# Side-chain swaps in a minibinder against a DUF488 family protein

The target was a DUF488 family protein from a Gammaproteobacteria bacterium.

Target sequence: MPIRCTKHVYAPPEADDGCRIIVMRRYPRGVAKWRAHGFLPELAPTLPLVHWYHEQKNAIEAQWHNADPERFGTEIARFWRVYSRRYLSEMRRQRPLIEWLSALERDFGLTLTLLCACHDHRLCHRSLLADLIAESPARRPRR

Starting binder sequence: MTREEKLEKLMKKIRKVAKSESQFESLVKIMSVLLNKLIDNGDDDDFDKFFDIMEEMLERFEKR

Structure prediction before any mutation:
């Protein structure tokens, strides 16, 4: 089974990347078109959610990162649960596209690599999207 | 139908259902990566499966 991968959009392309898909709201500056096979901004969070993400994460970092590392950890985890719920709610509108990507990977063994500019993939929609593609039906649903 | 005729029909369907030029180009390029993989393997059953699955998925796009 091919493994879905996530990478930073500026990381060098590798042969094992297979089909490279940029999942950012805007096309990244300095990335030539040959570096990716797809640009699907509808799989990126909306601008209001991006704004909320940065505002909340910056506030948590400023308040707790140095002062109380244990509290910082719990606040980040709570923030991430809220963000994840909101992002997945937005992706319900993209179900046909996500199911199509899932079928390509599951039914044909096509490796998909999701690209975005987040520094930490564990706090990035590309990880949530990768899980969502893996959990969707990979073949035609039963009628 | 020939494979070329099936591909042309499929491309017209993608054009019809894509919501933007970016989505159209992406679907075509992604599909091309898969097609090149199938051509290299030379398995006729995989080609038939490919067309069946692509038509079914594009029908879901059309109905949304």

All structures and binding effects described here came from computation rather than measurement.

## I30→E

Under I30→E, predicted affinity for the target fell steeply. In the starting design, I30 in the binder's second helix packed against target residues C19, I21 and W100. With glutamate there, the complex could not be modelled with confidence. Burying a charge among these nonpolar side chains was probably too costly, and the starting design was retained.

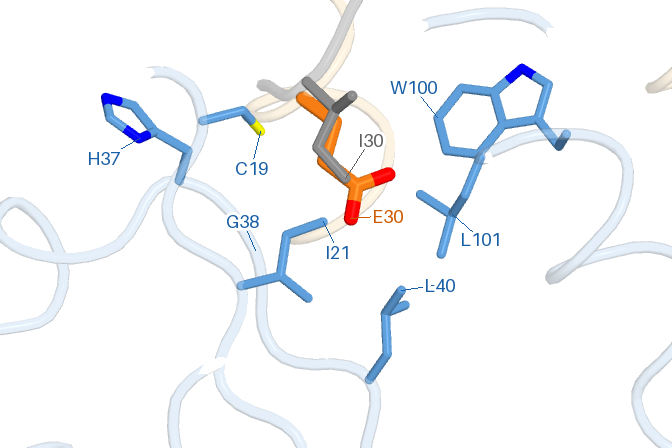
I30→E with target residues including C19, I21 and W100, showing the old side chain in gray, the new one in orange and the target's residues in blue. Here and below, any dashes link polar atoms that lie close in one sampled model; only those that persist from model to model count as bonds in the text.

## D52→S

The D52→S mutant looked like neither a better nor a worse binder than the starting design in the predictions. D52, in the binder's third helix, had no stable contact, and serine only grazed target R142. Binder I53 and E56 picked up packing and a salt bridge, respectively, with target R139, to no evident benefit. The swap was not kept.

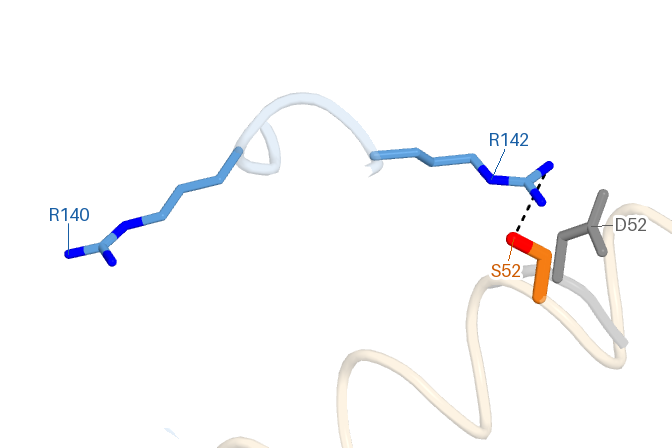
D52→S with target residues R140 and R142.

## F50→D

F50→D was predicted to be favorable for binding. F50, in the third helix, had packed against target F108, whereas aspartate made no lasting contact. The second helix gained packing, with binder M31 against target W100, L34 against target L110 and K37 against target G109, although it lost contact with target I21 and some with C19. This resettling may have outweighed the missing ring, but the contacts offered no clear explanation. The mutant became the best design so far.

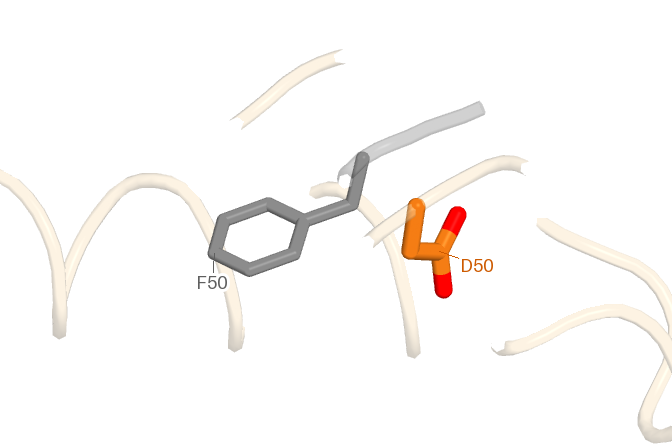
F50→D with the old binder laid onto the new pose and no target residue near enough to be drawn.

## K12→E/K29→S/K37→Q

Judged against the best design so far, the K12→E/K29→S/K37→Q mutant had a looser predicted hold on the target. Position 12, in the first helix, stayed out of contact. In the second helix, K29→S traded hydrogen bonds to the target backbone at K33 and A36 for one at H37. K37→Q replaced packing against target G109 and L110 with a hydrogen bond to the backbone of target F108. The lost reach of the lysines, or their charge, may have mattered, but no swap was isolated and none was kept.

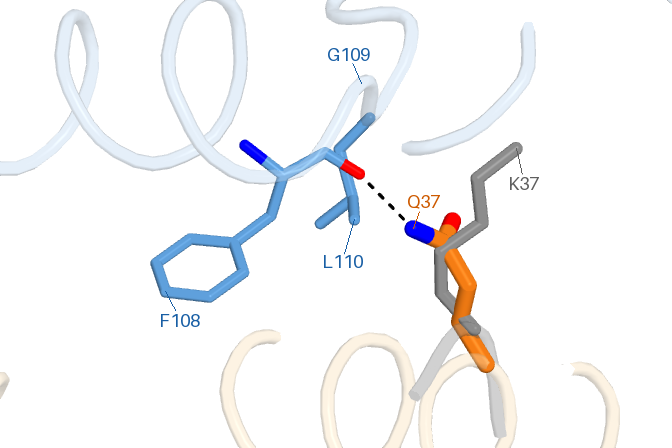
K37→Q with target residues F108, G109 and L110.

## I30→T/L38→F/R60→V

Under I30→T/L38→F/R60→V, computed affinity dropped sharply. Binder I30 had packed against target C19, H37 and W100, while threonine hydrogen-bonded to target W100 and lay against L104. Binder positions 38 and 60 only brushed the target before and after. A smaller, more polar residue at position 30 was a plausible cause, consistent with the glutamate result, although the other swaps could have contributed. All were discarded.

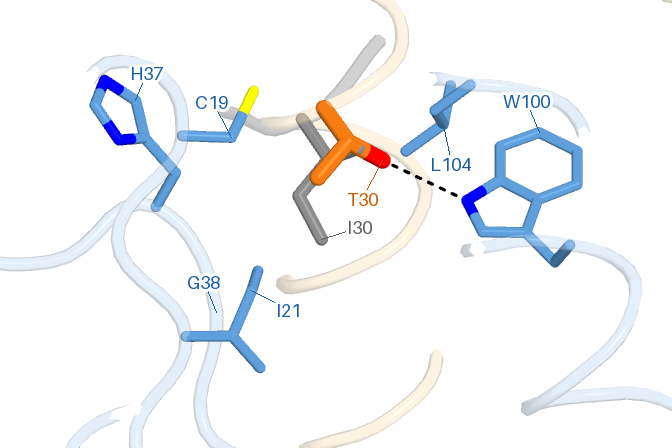
I30→T with target residues including C19, H37, W100 and L104.

## L34→K

The L34→K mutant was predicted to be a much worse binder than the best design so far. Leucine, in the second helix, had packed against target L104, F108 and L110. Lysine kept only F108, and binder V33 and K37 also lost touch with target L110. In this background, with aspartate at binder position 50, leucine seemed to be needed to cover that nonpolar patch, and it stayed.

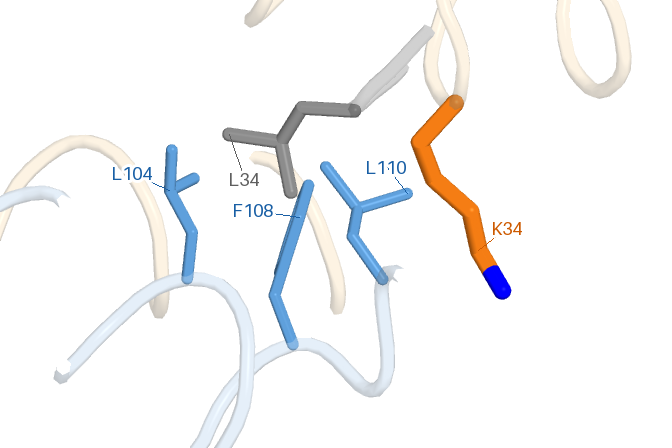
L34→K with target residues L104, F108 and L110.

## R60→E

R60→E was unfavorable for modelled binding. R60, in the third helix, had lightly touched target W100, A103 and D107, and glutamate made no stable contact. Binder V33 and L34 lost their packing against target L110, and binder M57 lost a backbone hydrogen bond to target W100. Reversing the charge near the acidic D107 may have disturbed this particular pose, though arginine's own contacts were too faint to establish that. The swap was dropped.

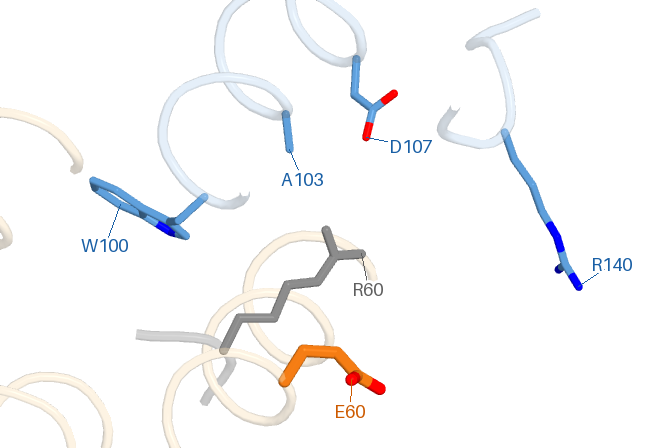
R60→E with target residues W100, A103, D107 and R140.

## V33→N

Judged against the best design so far, the V33→N mutant's predicted hold was far looser. Valine, in the second helix, had packed against target H37 and L110. Asparagine stayed against H37 and hydrogen-bonded to it, but left L110, as did binder K37. The short polar side chain apparently could not replace the nonpolar contact, so valine was retained.

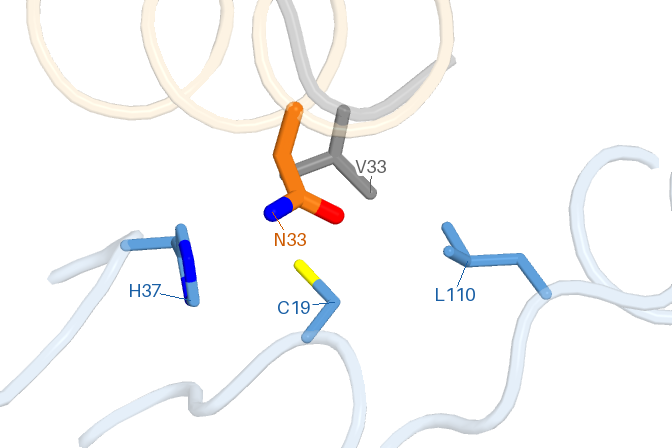
V33→N with target residues C19, H37 and L110.

## F61→W

Under F61→W, predicted affinity rose. Phenylalanine, near the end of the third helix, had packed against target L97 and W100. Tryptophan kept both and also reached target P96, probably because its larger ring system covered more of that helix. The pose shifted as well: binder S26, I30 and D50 gained contact with target L40, I21 and F108, respectively, while binder V33 and K37 left target L110. This mutant, carrying D50 and W61, became the best design so far.

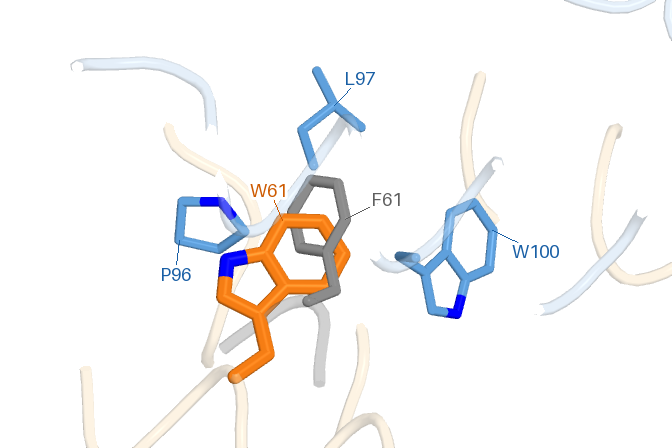
F61→W with target residues P96, L97 and W100, the old binder laid onto the new pose.

## L34→K/D50→F/R64→Q

The L34→K/D50→F/R64→Q mutant looked like a better binder than the best design so far in the predictions. Binder K34 gave up target L110 but packed against target F108 and hydrogen-bonded to its backbone. Restoring F50 exchanged a salt bridge with target R143 for packing against target L104, while keeping F108. At the binder's C-terminus, Q64 stayed against target P96 but lacked arginine's salt bridge with target E99. Binder I30 also gained target G38 and L101, and binder V33 regained target L110.

L34→K alone had been very damaging, and removing F50 had earlier helped, so these positions evidently depended on their surroundings. F50 and V33 may have covered the nonpolar surface that lysine left open. No swap could be credited separately, and all three were carried forward with W61.

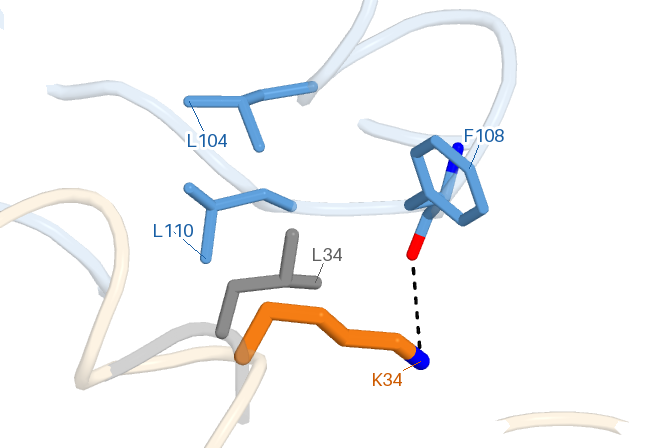
L34→K with target residues L104, F108 and L110.

## I14→H/K29→S/I53→V

I14→H/K29→S/I53→V had no clear effect on predicted binding. H14, in the binder's first helix, hydrogen-bonded to and packed against target W100, where isoleucine had made no stable contact. Binder S29 replaced packing against target H37 with a hydrogen bond to its backbone, and binder V53 still met target F108. Binder M54, however, lost target W100 and F108. Gains and losses may have cancelled, and the swaps were not adopted.

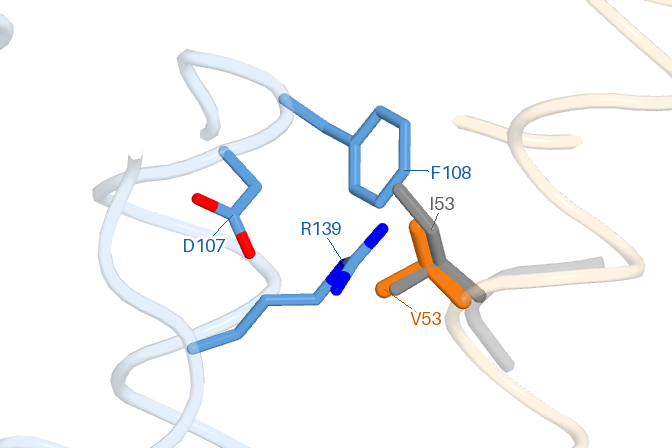
I53→V with target residues D107, F108 and R139.

## Q23→H/W61→Y/Q64→E

Judged against the best design so far, the Q23→H/W61→Y/Q64→E mutant had a looser computed hold. H23, in the second helix, formed a hydrogen bond to target E42, which glutamine had only grazed. Binder E64 stayed against target P96. Binder Y61 kept target P96 and L97 but lost W100, the most obvious deficit, although this mutant alone could not assign the cause. It was set aside.

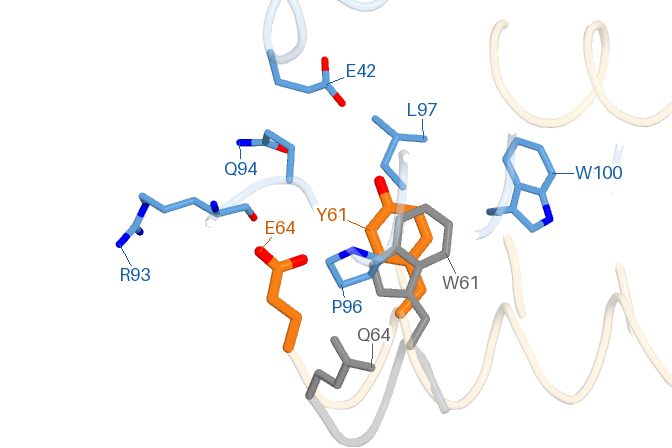
W61→Y and Q64→E with target residues including P96, L97 and W100.

## V33→Q

Under V33→Q, predicted affinity held steady. Glutamine preserved valine's packing against target C19, H37 and L110 and added a hydrogen bond to H37. Its extra methylene may have let it maintain the L110 contact that asparagine had lost, though the two were tested in different backgrounds. The hydrogen bond brought no net gain, and valine stayed.

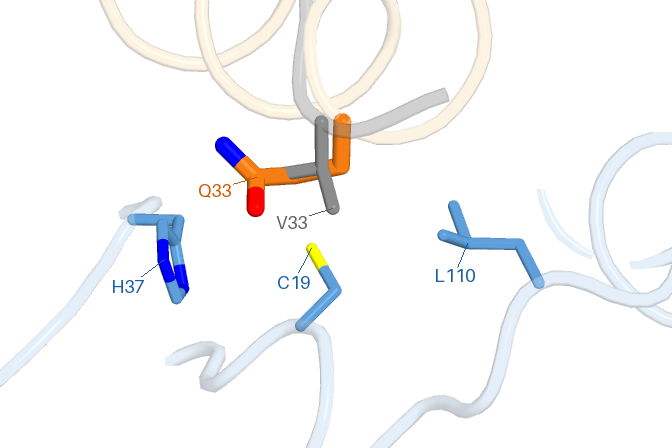
V33→Q with target residues C19, H37 and L110.

## I14→H

The I14→H mutant was predicted to bind neither better nor worse than the best design so far. On its own, histidine again packed against target W100 and hydrogen-bonded to it, while binder M54 lost target L104 and F108. Reaching in from the first helix thus appeared to come at the expense of existing packing. The swap was not kept.

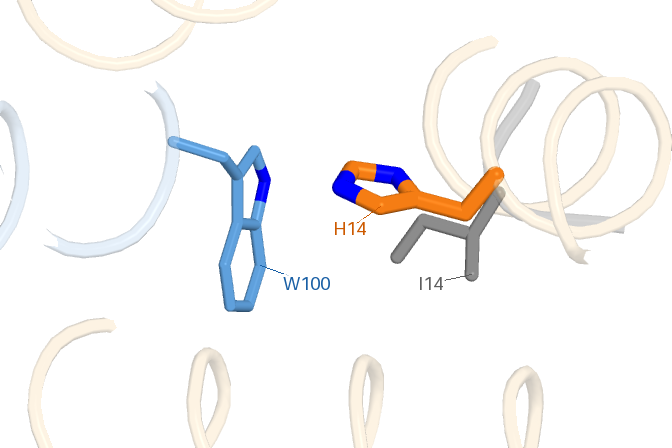
I14→H with target residue W100.

## F50→Y

F50→Y was unfavorable for predicted binding. Tyrosine packed against target L104 and F108 just as phenylalanine had, and binder E56 and R60 gained contact with target P141 and R139, respectively. The contacts did not explain the decline. With the ring seated against this nonpolar patch, an added hydroxyl may have been costly to bury. F50 was retained.

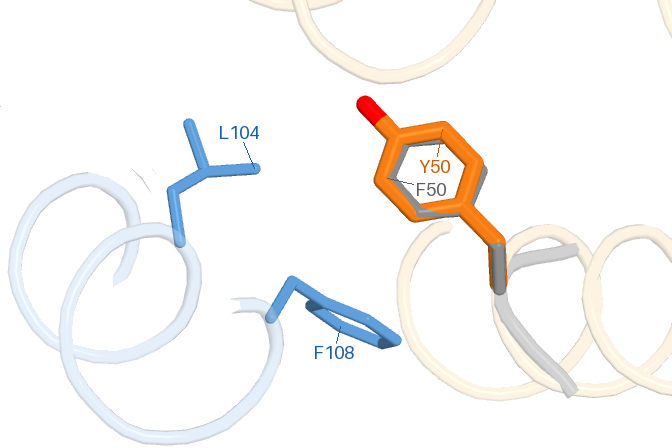
F50→Y with target residues L104 and F108.

## Q23→L/R60→E/E62→H

Judged against the best design so far, the Q23→L/R60→E/E62→H mutant's modelled hold was neither firmer nor looser. Binder L23 rested against target E42, where glutamine had only brushed target L40, E42 and L97. Binder positions 60 and 62 made no stable contact before or after, and binder Q64 left target P96. These changes lay at the margins of the interface, which probably limited their effect. None was adopted.

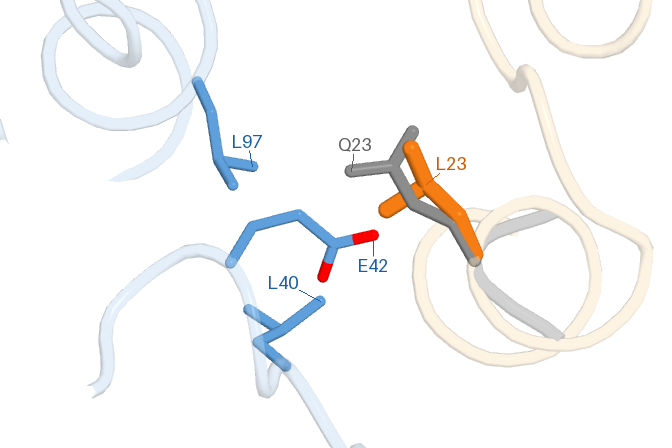
Q23→L with target residues L40, E42 and L97.

## W61→Y

Under W61→Y, computed affinity went down. Tyrosine again kept target P96 and L97 but lost W100, and a new hydrogen bond from binder Q23 to target E42 did not compensate. This swap was therefore sufficient to cause a decline like that of the earlier triple mutant. Of the aromatic residues tried here, only tryptophan spanned P96, L97 and W100 together, which probably explained its advantage. It stayed.

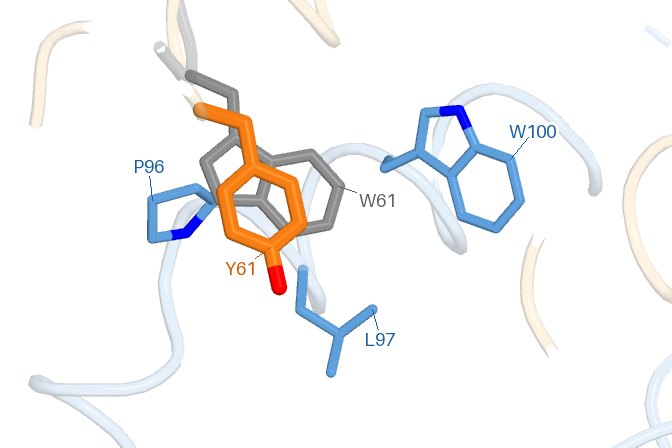
W61→Y with target residues P96, L97 and W100.

## M31→W/M57→Y/Q64→I

The M31→W/M57→Y/Q64→I mutant looked like a far worse binder than the best design so far in the predictions. W31, in the second helix, still met target W100, and binder I64 still met target P96. In the third helix, M57 had packed against target E99, W100 and A103, but tyrosine kept only E99. Binder F50 also lost target L104. Rigid rings may have fitted around W100 less well than flexible methionines, but the swaps were not separated, and all were discarded.

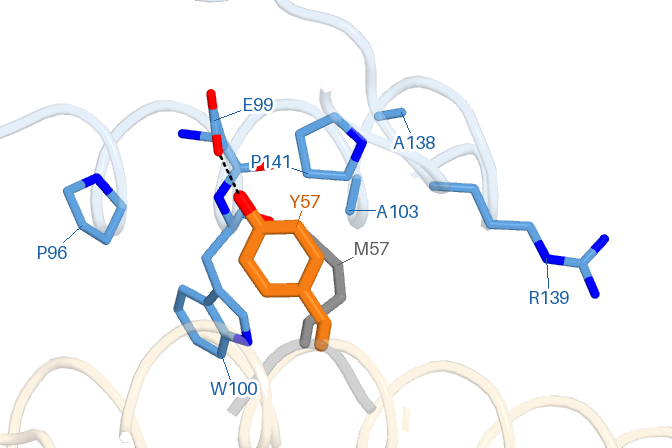
M57→Y with target residues including E99, W100 and A103.

## R60→E

R60→E, tested alone in the current background, had no appreciable effect on predicted binding. Neither arginine nor glutamate made a stable contact with the target. The same swap had been unfavorable when arginine lay near target D107, suggesting that its cost depended on the pose. The best design so far was unchanged.

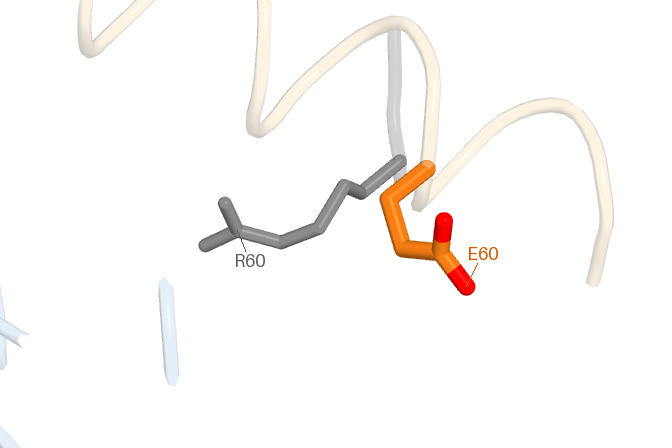
R60→E with no target residue near enough to be drawn.

## The final design and what the predictions favored

The best design overall was the L34→K/D50→F/R64→Q mutant. Because position 50 had returned to phenylalanine, it differed from the start by L34→K/F61→W/R64→Q. It was predicted to bind far better than the starting design, and its interface was modelled with confidence.

Final binder sequence: MTREEKLEKLMKKIRKVAKSESQFESLVKIMSVKLNKLIDNGDDDDFDKFFDIMEEMLERWEKQ

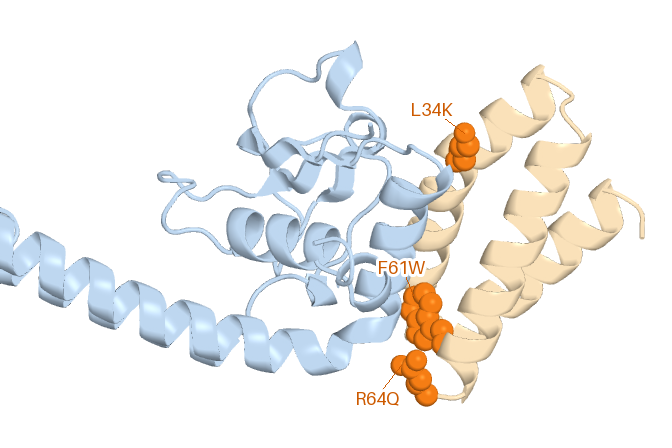
The whole final complex, with the target in pale blue, the binder in pale orange and the side chains that differ from the start as orange spheres.

The predictions favored a mostly nonpolar face on the binder's second and third helices, built around target W100. Binder L27, I30, M31, M54, M57 and W61 all packed against that residue. Position 30 favored a nonpolar side chain, with isoleucine also reaching target C19, I21, G38 and L101. Position 61 favored tryptophan, broad enough to cover target P96, L97 and W100.

Target L104, F108 and L110 formed an adjoining patch, covered by binder F50, I53, M54 and V33. Position 33 accepted valine or glutamine, both of which reached target L110. Lysine at position 34, hydrogen-bonded to the backbone of target F108, was favored only in combination with F50, W61 and Q64.

The predictions argued against charge at binder position 30, asparagine at 33, and tyrosine at 50 or 61. Less certainly, since they came only in combinations, they disfavored threonine at 30 and bulky rings at 31 and 57. Extra contacts from positions 14, 23 and 52 brought no predicted gain, so preserving the nonpolar packing appeared to matter more than adding polar bonds at its edge.